A methionine on one of the target's helices is the landmark of this site, where the starting binder gathers several hydrophobic side chains. The target is a lipoate protein ligase C-terminal domain-containing protein from Mycoplasmopsis cynos, and the binder is a helical miniprotein of 90 residues.

Target sequence: MLGKNPEFSFFSEKKLDGGILGINANVKENKITQIKFEGDFLTLLGTEYIEKLLINQDFEKANIRKILLMVENLENYFGQISVNEIIDIMFGE

Starting binder: MDERKEILSKLNTALMNDFFYFLDYIDENAKDKALRKKIKRRARKVFLEVMSILADLLQGESDDYEELIEALEDLAETMEETIEIIEKEQ

Backbone model:
Amino acid sequence: MLGKNPEFSFFSEKKLDGGILGINANVKENKITQIKFEGDFLTLLGTEYIEKLLINQDFEKANIRKILLMVENLENYFGQISVNEIIDIMFGE
Amino acid sequence: MDERKEILSKLNTALMNDFFYFLDYIDENAKDKALRKKIKRRARKVFLEVMSILADLLQGESDDYEELIEALEDLAETMEETIEIIEKEQ
Repeated sequence: MLGKNPEFSFFSEKKLDGGILGINANVKENKITQIKFEGDFLTLLGTEYIEKLLINQDFEKANIRKILLMVENLENYFGQISVNEIIDIMFGE
Repeated sequence: MDERKEILSKLNTALMNDFFYFLDYIDENAKDKALRKKIKRRARKVFLEVMSILADLLQGESDDYEELIEALEDLAETMEETIEIIEKEQ
């Protein structure tokens, strides 16, 4: 177990078929406390709604995947960037 | 308020766990594929509303706890109706 109140930040970016996606996040006690999707990809509605849904969620691959898969018409937020691509960037895969 | 945020965070975790158990219940007990897809979509929509309201409260973007209570009531009602639909199918 890392420290009493483990906290870290990360930025991870990848060039994808759907554009360039960067993820800037802060994690405290295994929960996302801040997250912002950045980069150069087509988005109709922006990503702020998705960022909001991820706040205070456990920073764990299966959990984040479940949340993203609940969102209808995810392409309105991420264009042709898929859930698997978002997860790969977020968890370094 | 740290205590309020801790309570809201624990509620979020409990709701996530309970909601995914509920989705599993739907998968295990709703026989018709079209019905199963429809009731899961409805449940997810209502749950996402709860998640959105909780996020606003946790981030300090809102202090409207009445809105949270109403969303939780909507979720509970949706879950009850879903169970009734499944029980009538069986």

Every structure and binding change described here comes from computation, and none has been measured. Each mutant is made from, and compared with, the best design so far, called the parent. Edited residues always belong to the binder.

## Mutant 1: positions 16 and 20

The first helix receives lysine in place of Met16, which packs against target Ile67, and tyrosine in place of Phe20, which covers target Lys66 and Met70. This mutant should bind about as well as the parent, which is retained. Tyr20 keeps the same partners, while Lys16 only grazes target Gln57, Asp58 and Asn63. The preserved ring may help explain the tolerance.

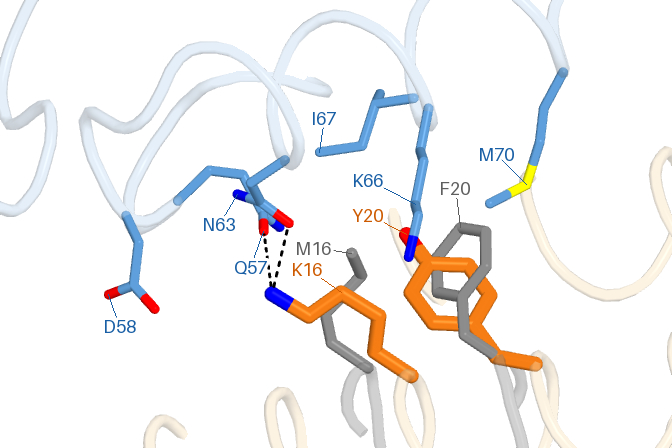
Tyr20 and Lys16 near target Gln57, Lys66, Ile67 and Met70, with old side chains gray, new ones orange and target residues blue. These views use one predicted model apiece and draw its polar contacts as dashes; the discussion ignores those that don't recur across predictions.

## Mutant 2: positions 12 and 48

The edits are leucine in place of Asn12, which hydrogen-bonds to target Gln57 and the Asn56 backbone, and phenylalanine in place of Leu48, which touches target Leu53 and Met70. On this prediction, the pair would make binding far weaker, and it is dropped. No reliable complex emerges. Leucine cannot make asparagine's side-chain hydrogen bonds, a plausible cause, but the edits are not separated.

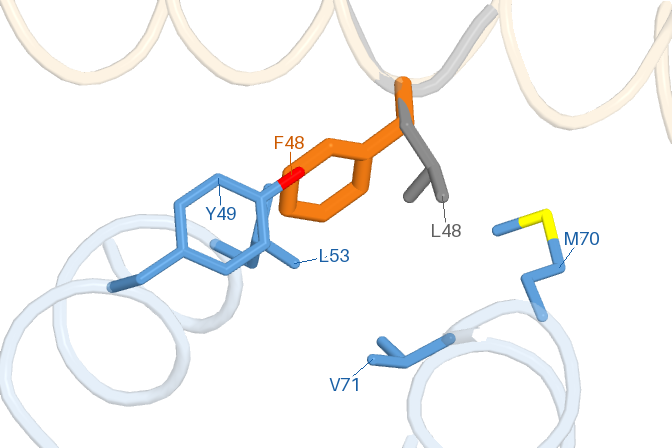
Phenylalanine in place of Leu48, overlaid on the parent's pose near target Tyr49, Leu53, Met70 and Val71.

## Mutant 3: position 51

Valine goes in place of Met51, a second-helix residue lying against target Ile67 and Met70. One would expect tighter binding from this mutant, and it becomes the parent. Val51 packs against target Leu53 instead, and binder Leu48 reaches target Val71. The gain may come from better seating of the helix on this hydrophobic patch.

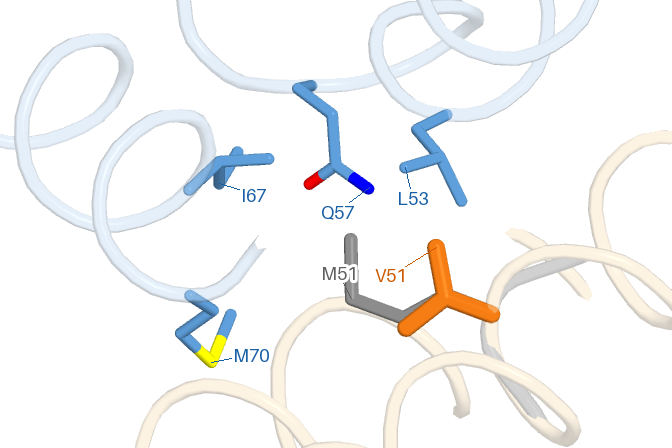
Valine in place of Met51, with target Leu53, Gln57, Ile67 and Met70.

## Mutant 4: positions 20, 44, 47 and 51

This mutant has asparagine in place of Phe20, lysine in place of Arg44, isoleucine in place of Phe47 and isoleucine in place of Val51. The first three old residues touch target Met70, Phe20 also meets Lys66, and Val51 meets Leu53. The prediction is a probable impairment, so the parent stays. Lys44 and Ile51 keep their partners, but Asn20 leaves Met70 and hydrogen-bonds to Lys66, while Ile47 hardly reaches Met70. Thinner cover over the methionine could be responsible, though no edit can be blamed individually.

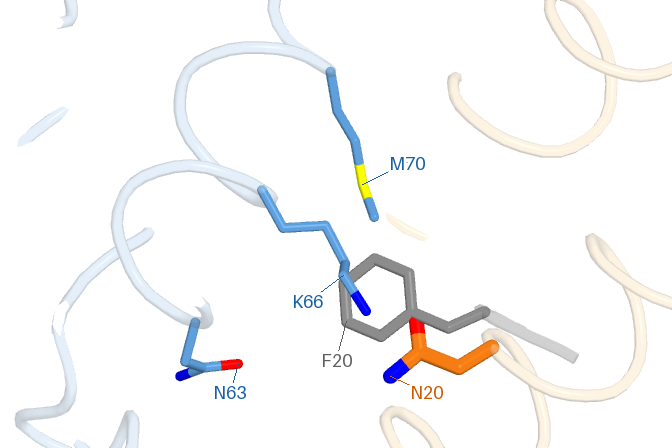
Asparagine in place of Phe20, with target Asn63, Lys66 and Met70.

## Mutant 5: position 12

Aspartate is tried in place of Asn12, which in this parent hydrogen-bonds to target Gln57. Predicted binding rises, and the edit is carried forward. Asp12 bonds to both Asn56 and Gln57 of the target, and the backbone of binder Ser9 now engages Asn56, although binder Ser52 loses its bond to target Lys52. A short hydrogen-bond acceptor appears to suit the amides of this loop.

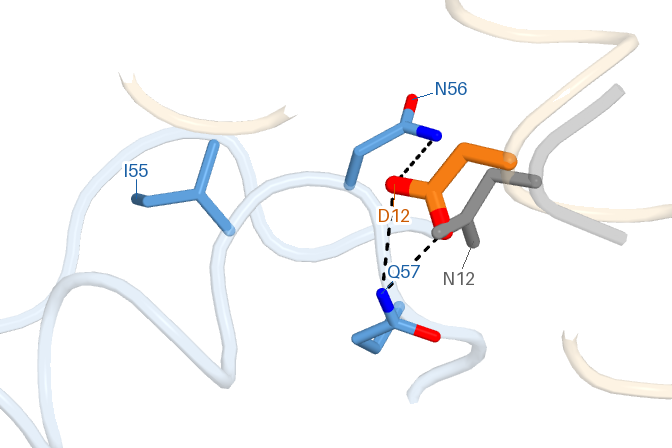
Aspartate in place of Asn12, with target Ile55, Asn56 and Gln57.

## Mutant 6: position 19

The edit is arginine in place of Phe19, a first-helix ring resting on target Met70. In silico, affinity declines steeply, and the parent is kept. The mutant finds no dependable pose. This interface may rely on the ring's hydrophobic contact, which a charged side chain would replace poorly.

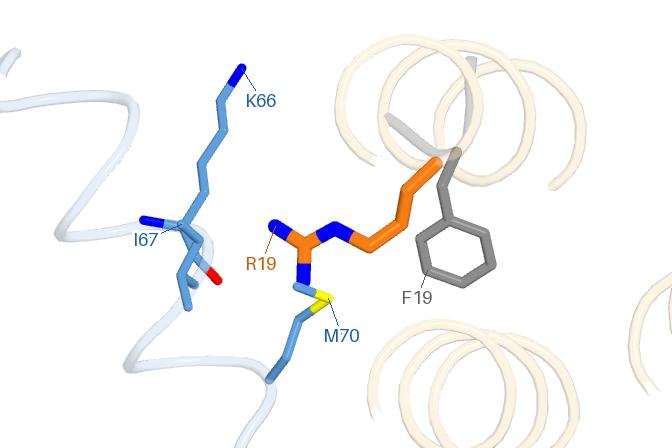
Arginine in place of Phe19, overlaid on the parent's pose near target Lys66, Ile67 and Met70.

## Mutant 7: position 44

The second helix receives glutamine in place of Arg44, which leans on target Met70. This mutant should bind more tightly, and it takes over as parent. Gln44 packs against target Val71 and Glu72 and hydrogen-bonds to the Glu72 backbone, which probably anchors the helix to that loop. Binder Met16 and Phe20 gain target Leu53 and Ile67, respectively, while binder Leu48 leaves Met70 and Val71, and binder Thr13 releases target Lys31.

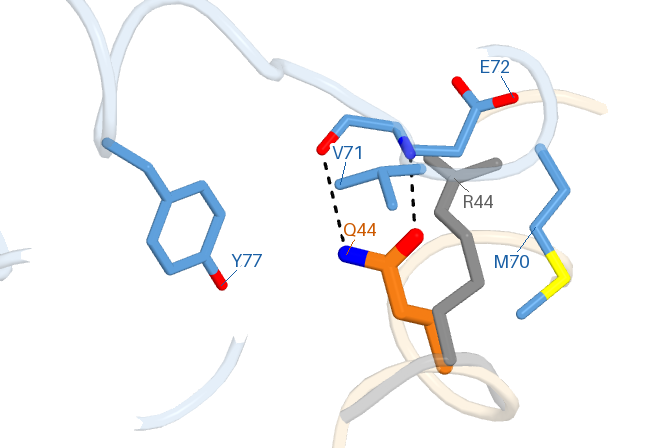
Glutamine in place of Arg44, with the old binder overlaid on the new pose, near target Met70, Val71, Glu72 and Tyr77.

## Mutant 8: position 12

Lysine goes in place of Asp12, the hydrogen-bonding partner of target Asn56 and Gln57. On this prediction, binding would be much weaker, and the aspartate stays. Lys12 bonds instead to the target backbone at Lys52, Leu53 and Ile55. The Ser9 backbone bond to target Asn56 disappears, and binder Phe19 and Leu23 come off Met70, suggesting that the long, positive side chain displaces the first helix.

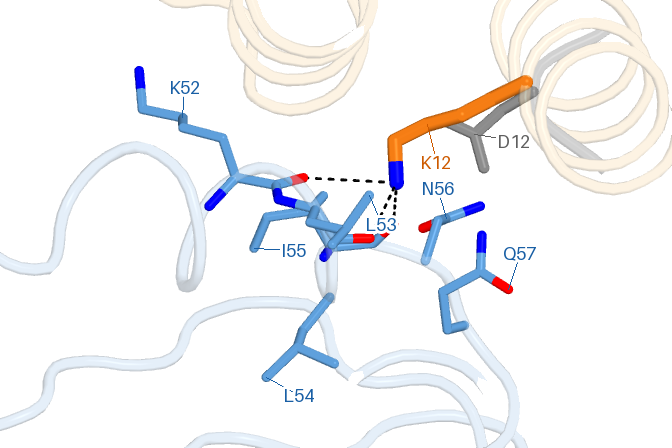
Lysine in place of Asp12, with target Lys52, Leu53, Ile55, Asn56 and Gln57.

## Mutant 9: position 9

This mutant carries tyrosine in place of Ser9, whose side chain and backbone both hydrogen-bond to target Asn56. One would expect it to bind far more weakly, and it is discarded. Its placement on the target is uncertain. A bulky ring probably cannot fit where serine approaches the loop so closely.

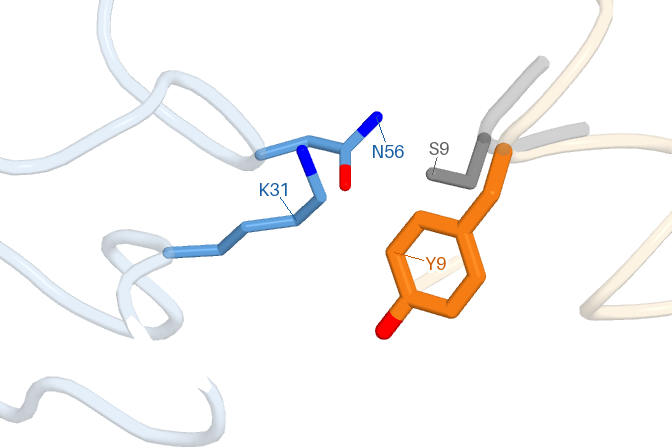
Tyrosine in place of Ser9, with target Lys31 and Asn56.

## Mutant 10: positions 12 and 48

The edits are asparagine in place of Asp12, which bonds to target Asn56 and Gln57, and phenylalanine in place of Leu48, which now touches target Leu53. The computed result is a probable improvement, and both are carried forward. Asn12 keeps aspartate's contacts, while Phe48 spreads across target Tyr49, Ile50, Leu53 and Val71. Binder Gln59 gains a bond to target Lys52, and binder Phe47 leaves Met70. Fuller hydrophobic packing is the likely benefit, though it is not isolated. This also casts suspicion on Leu12 in mutant 2, albeit in a different parent.

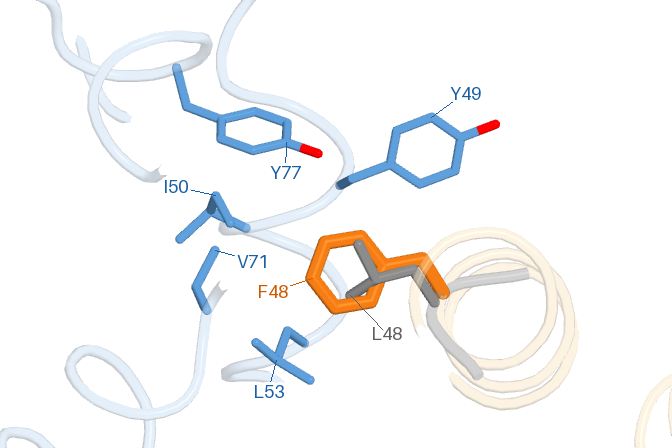
Phenylalanine in place of Leu48, with target Tyr49, Ile50, Leu53, Val71 and Tyr77.

## Mutant 11: position 20

Isoleucine is tried in place of Phe20, which spans target Lys66, Ile67 and Met70. Modelled binding stays about level, and the parent stands. Ile20 retains only Met70, and binder Met16 loses target Gln57. Hydrophobic contact with the methionine may be most of what this position needs.

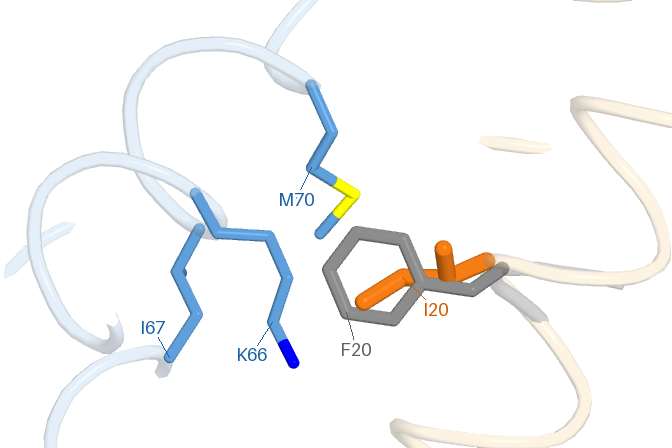
Isoleucine in place of Phe20, with target Lys66, Ile67 and Met70.

## Mutant 12: position 19

The current parent receives arginine in place of Phe19, still packed against target Met70. In silico, affinity falls far below the parent's, and the edit is rejected. Again no trustworthy pose is found, so this interface too seems to depend on the ring.

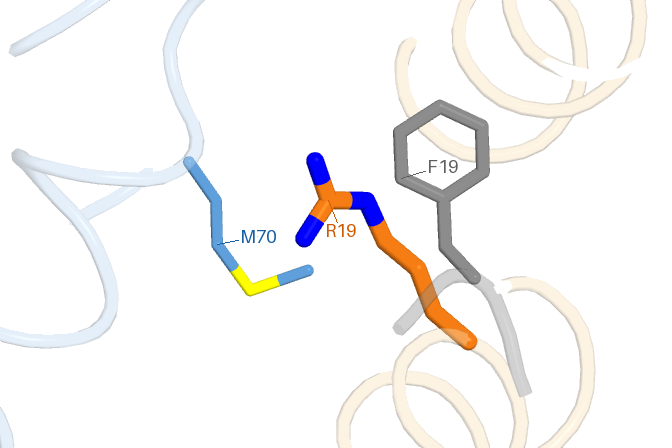
Arginine in place of Phe19, with target Met70.

## Mutant 13: position 34

Lysine goes in place of Ala34, a second-helix residue with no steady target contact. The mutant should bind about as well as the parent, which is unchanged. Lys34 also stays clear of the target, presumably leaving its charge in solvent.

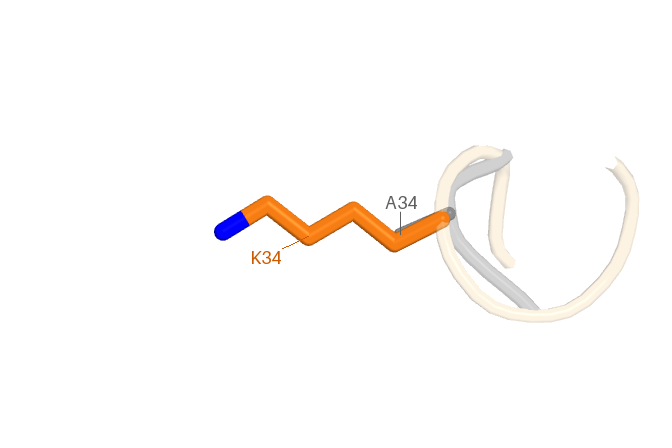
Lysine in place of Ala34, with no target residue close enough to draw.

## Mutant 14: position 74

The third helix receives asparagine in place of Asp74, which has no lasting contact with the target. On this prediction, binding would be essentially no different, and the edit is not kept. Asn74 finds no partner either, so the lost charge probably matters little.

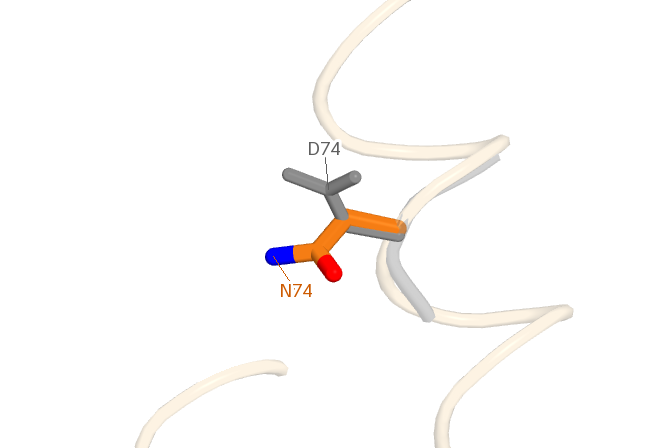
Asparagine in place of Asp74, with no target residue near enough to show.

## Mutant 15: positions 16 and 58

The edits are leucine in place of Met16, which touches target Leu53, Gln57, Ile67 and Met70, and isoleucine in place of Leu58, which packs against target Asn56. One would expect much weaker binding, and the parent is retained. Leu16 keeps only Ile67 and Met70, and Ile58 scarcely meets Asn56. Binder Asn12 and the Ser9 backbone also lose their hold on Asn56. These conservative edits apparently unsettle the network around that residue, but their shares are unknown.

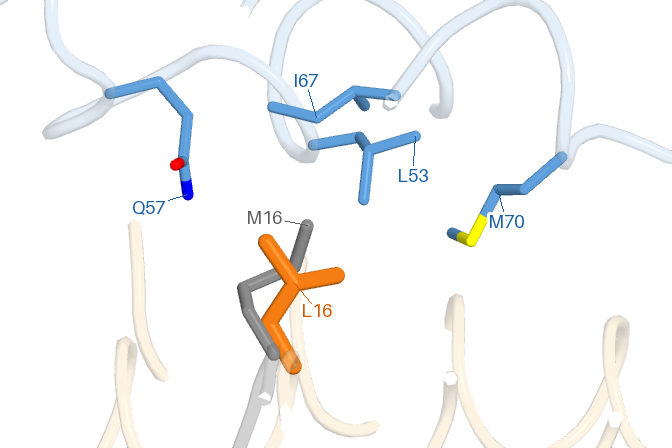
Leucine in place of Met16, with target Leu53, Gln57, Ile67 and Met70.

## Mutant 16: positions 41, 51, 61 and 80

This mutant has glutamate in place of Arg41, phenylalanine in place of Val51, lysine in place of Glu61 and lysine in place of Glu80. Arg41 brushes target Glu72 and Asn73, Val51 touches target Leu53, the loop residue Glu61 forms a salt bridge with target Lys52, and Glu80 has no steady partner. The prediction is a probable improvement, and all four enter the parent.

Glu41 and binder Lys37 now hydrogen-bond to target Asn73, and Phe51 stays on Leu53. Lys61 gives up the salt bridge and only grazes target Gln34, while Lys80 remains out of contact. Binder Met16 loses target Ile67, and binder Gln59 releases Lys52. The bonds to Asn73 and the larger ring may outweigh these losses, but no single edit can be credited.

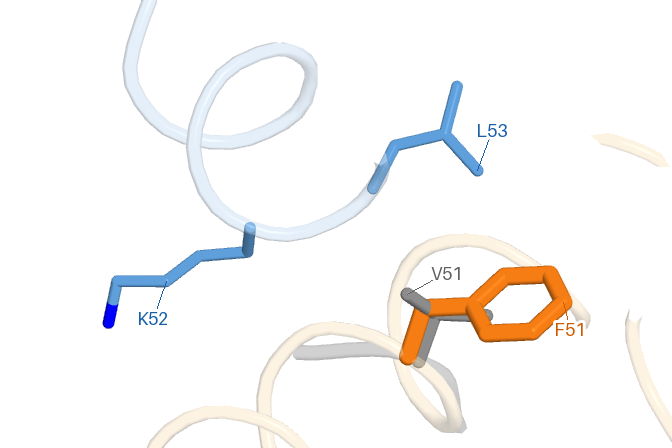
Phenylalanine in place of Val51, with target Lys52 and Leu53.

## Mutant 17: positions 21 and 74

The edits are aspartate in place of Tyr21 and asparagine in place of Asp74, where neither old residue steadily touches the target. Predicted binding holds roughly level, and neither is adopted. Both new residues stay outside the interface, which likely explains the indifference.

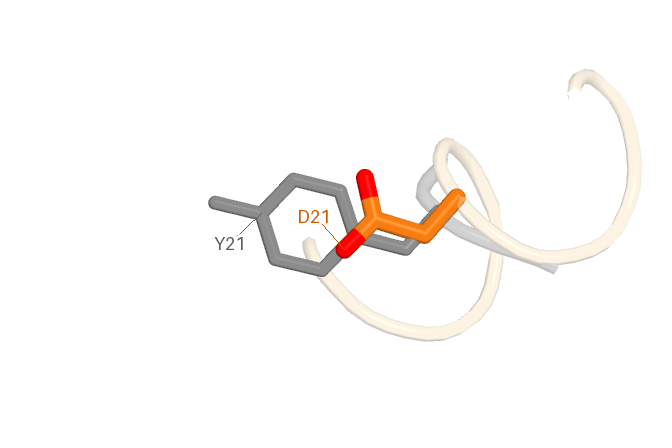
Aspartate in place of Tyr21, with no target residue within drawing range.

## Mutant 18: position 19

Arginine is tried in place of Phe19, which continues to rest on target Met70. In silico, affinity is on par with the parent's, and phenylalanine stays. This time Arg19 hydrogen-bonds to the Met70 backbone. Contacts gained elsewhere may now hold the pose without the ring, so the cost of this edit seems to depend on its surroundings.

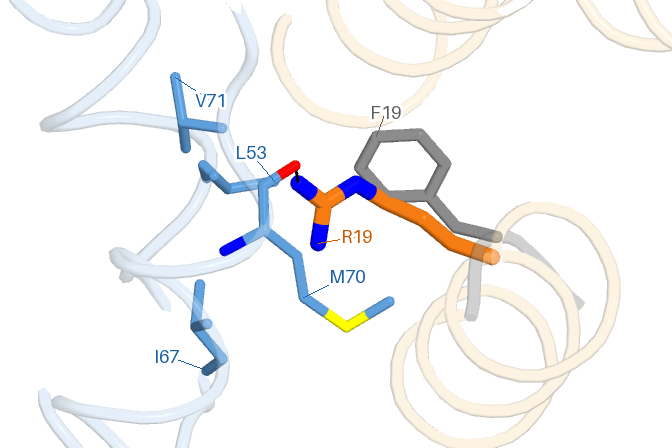
Arginine in place of Phe19, with target Leu53, Ile67, Met70 and Val71.

## Mutant 19: position 40

Methionine goes in place of Lys40, which packs against target Glu72 and forms a salt bridge with it. The mutant should bind about as well as the parent, which is kept. Met40 preserves the packing alone, suggesting that the charge pair adds little.

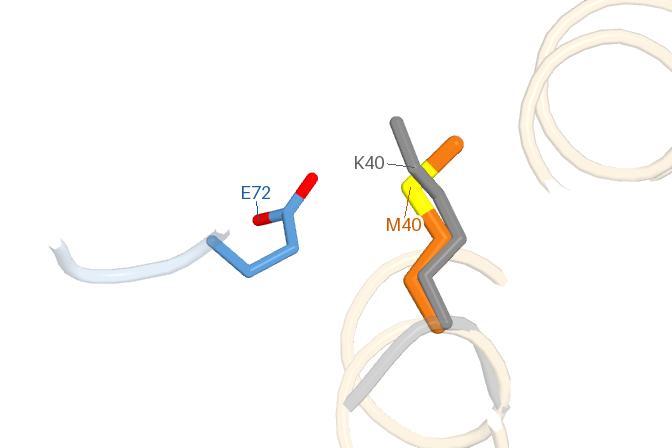
Methionine in place of Lys40, with target Glu72.

## What the predictions favor

The best design is mutant 16, which has a confidently modelled interface and is predicted to bind far better than the start. It differs from the start at Glu41, Gln44, Phe48, Phe51, Lys61 and Lys80.

Final binder: MDERKEILSKLNTALMNDFFYFLDYIDENAKDKALRKKIKERAQKVFFEVFSILADLLQGKSDDYEELIEALEDLAETMKETIEIIEKEQ

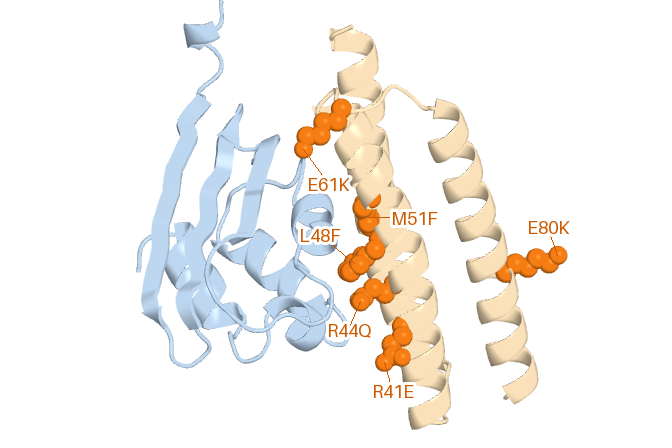
The whole final complex, with the target pale blue, the binder pale orange and side chains that differ from the start as orange spheres.

At the target's Asn56 and Gln57 loop, the predictions favor short, polar side chains: serine at binder position 9 and aspartate or asparagine at 12, with Met16 and Leu58 packed alongside. Bulk at 9, lysine or probably leucine at 12, and the paired edits at 16 and 58 are best avoided.

In the middle of the site, they favor hydrophobic cover. Binder Phe48 lies across target Tyr49, Ile50, Leu53, Val71 and Tyr77, and valine or phenylalanine at 51 meets Leu53. Binder positions 19, 20 and 23 surround target Met70. Position 20 accepts other hydrophobic shapes, whereas arginine at 19 is tolerated only in the most developed interface.

At the target's Val71 to Asn73 loop, they favor hydrogen bonding, from glutamine at binder position 44 to the Glu72 backbone and, less certainly, from Lys37 and Glu41 to Asn73. Binder Asp56 keeps a salt bridge with target Lys52, though its worth is untested. The charge at 40 appears dispensable, and the edits at 21, 34 and 74, away from the interface, offer no predicted gain.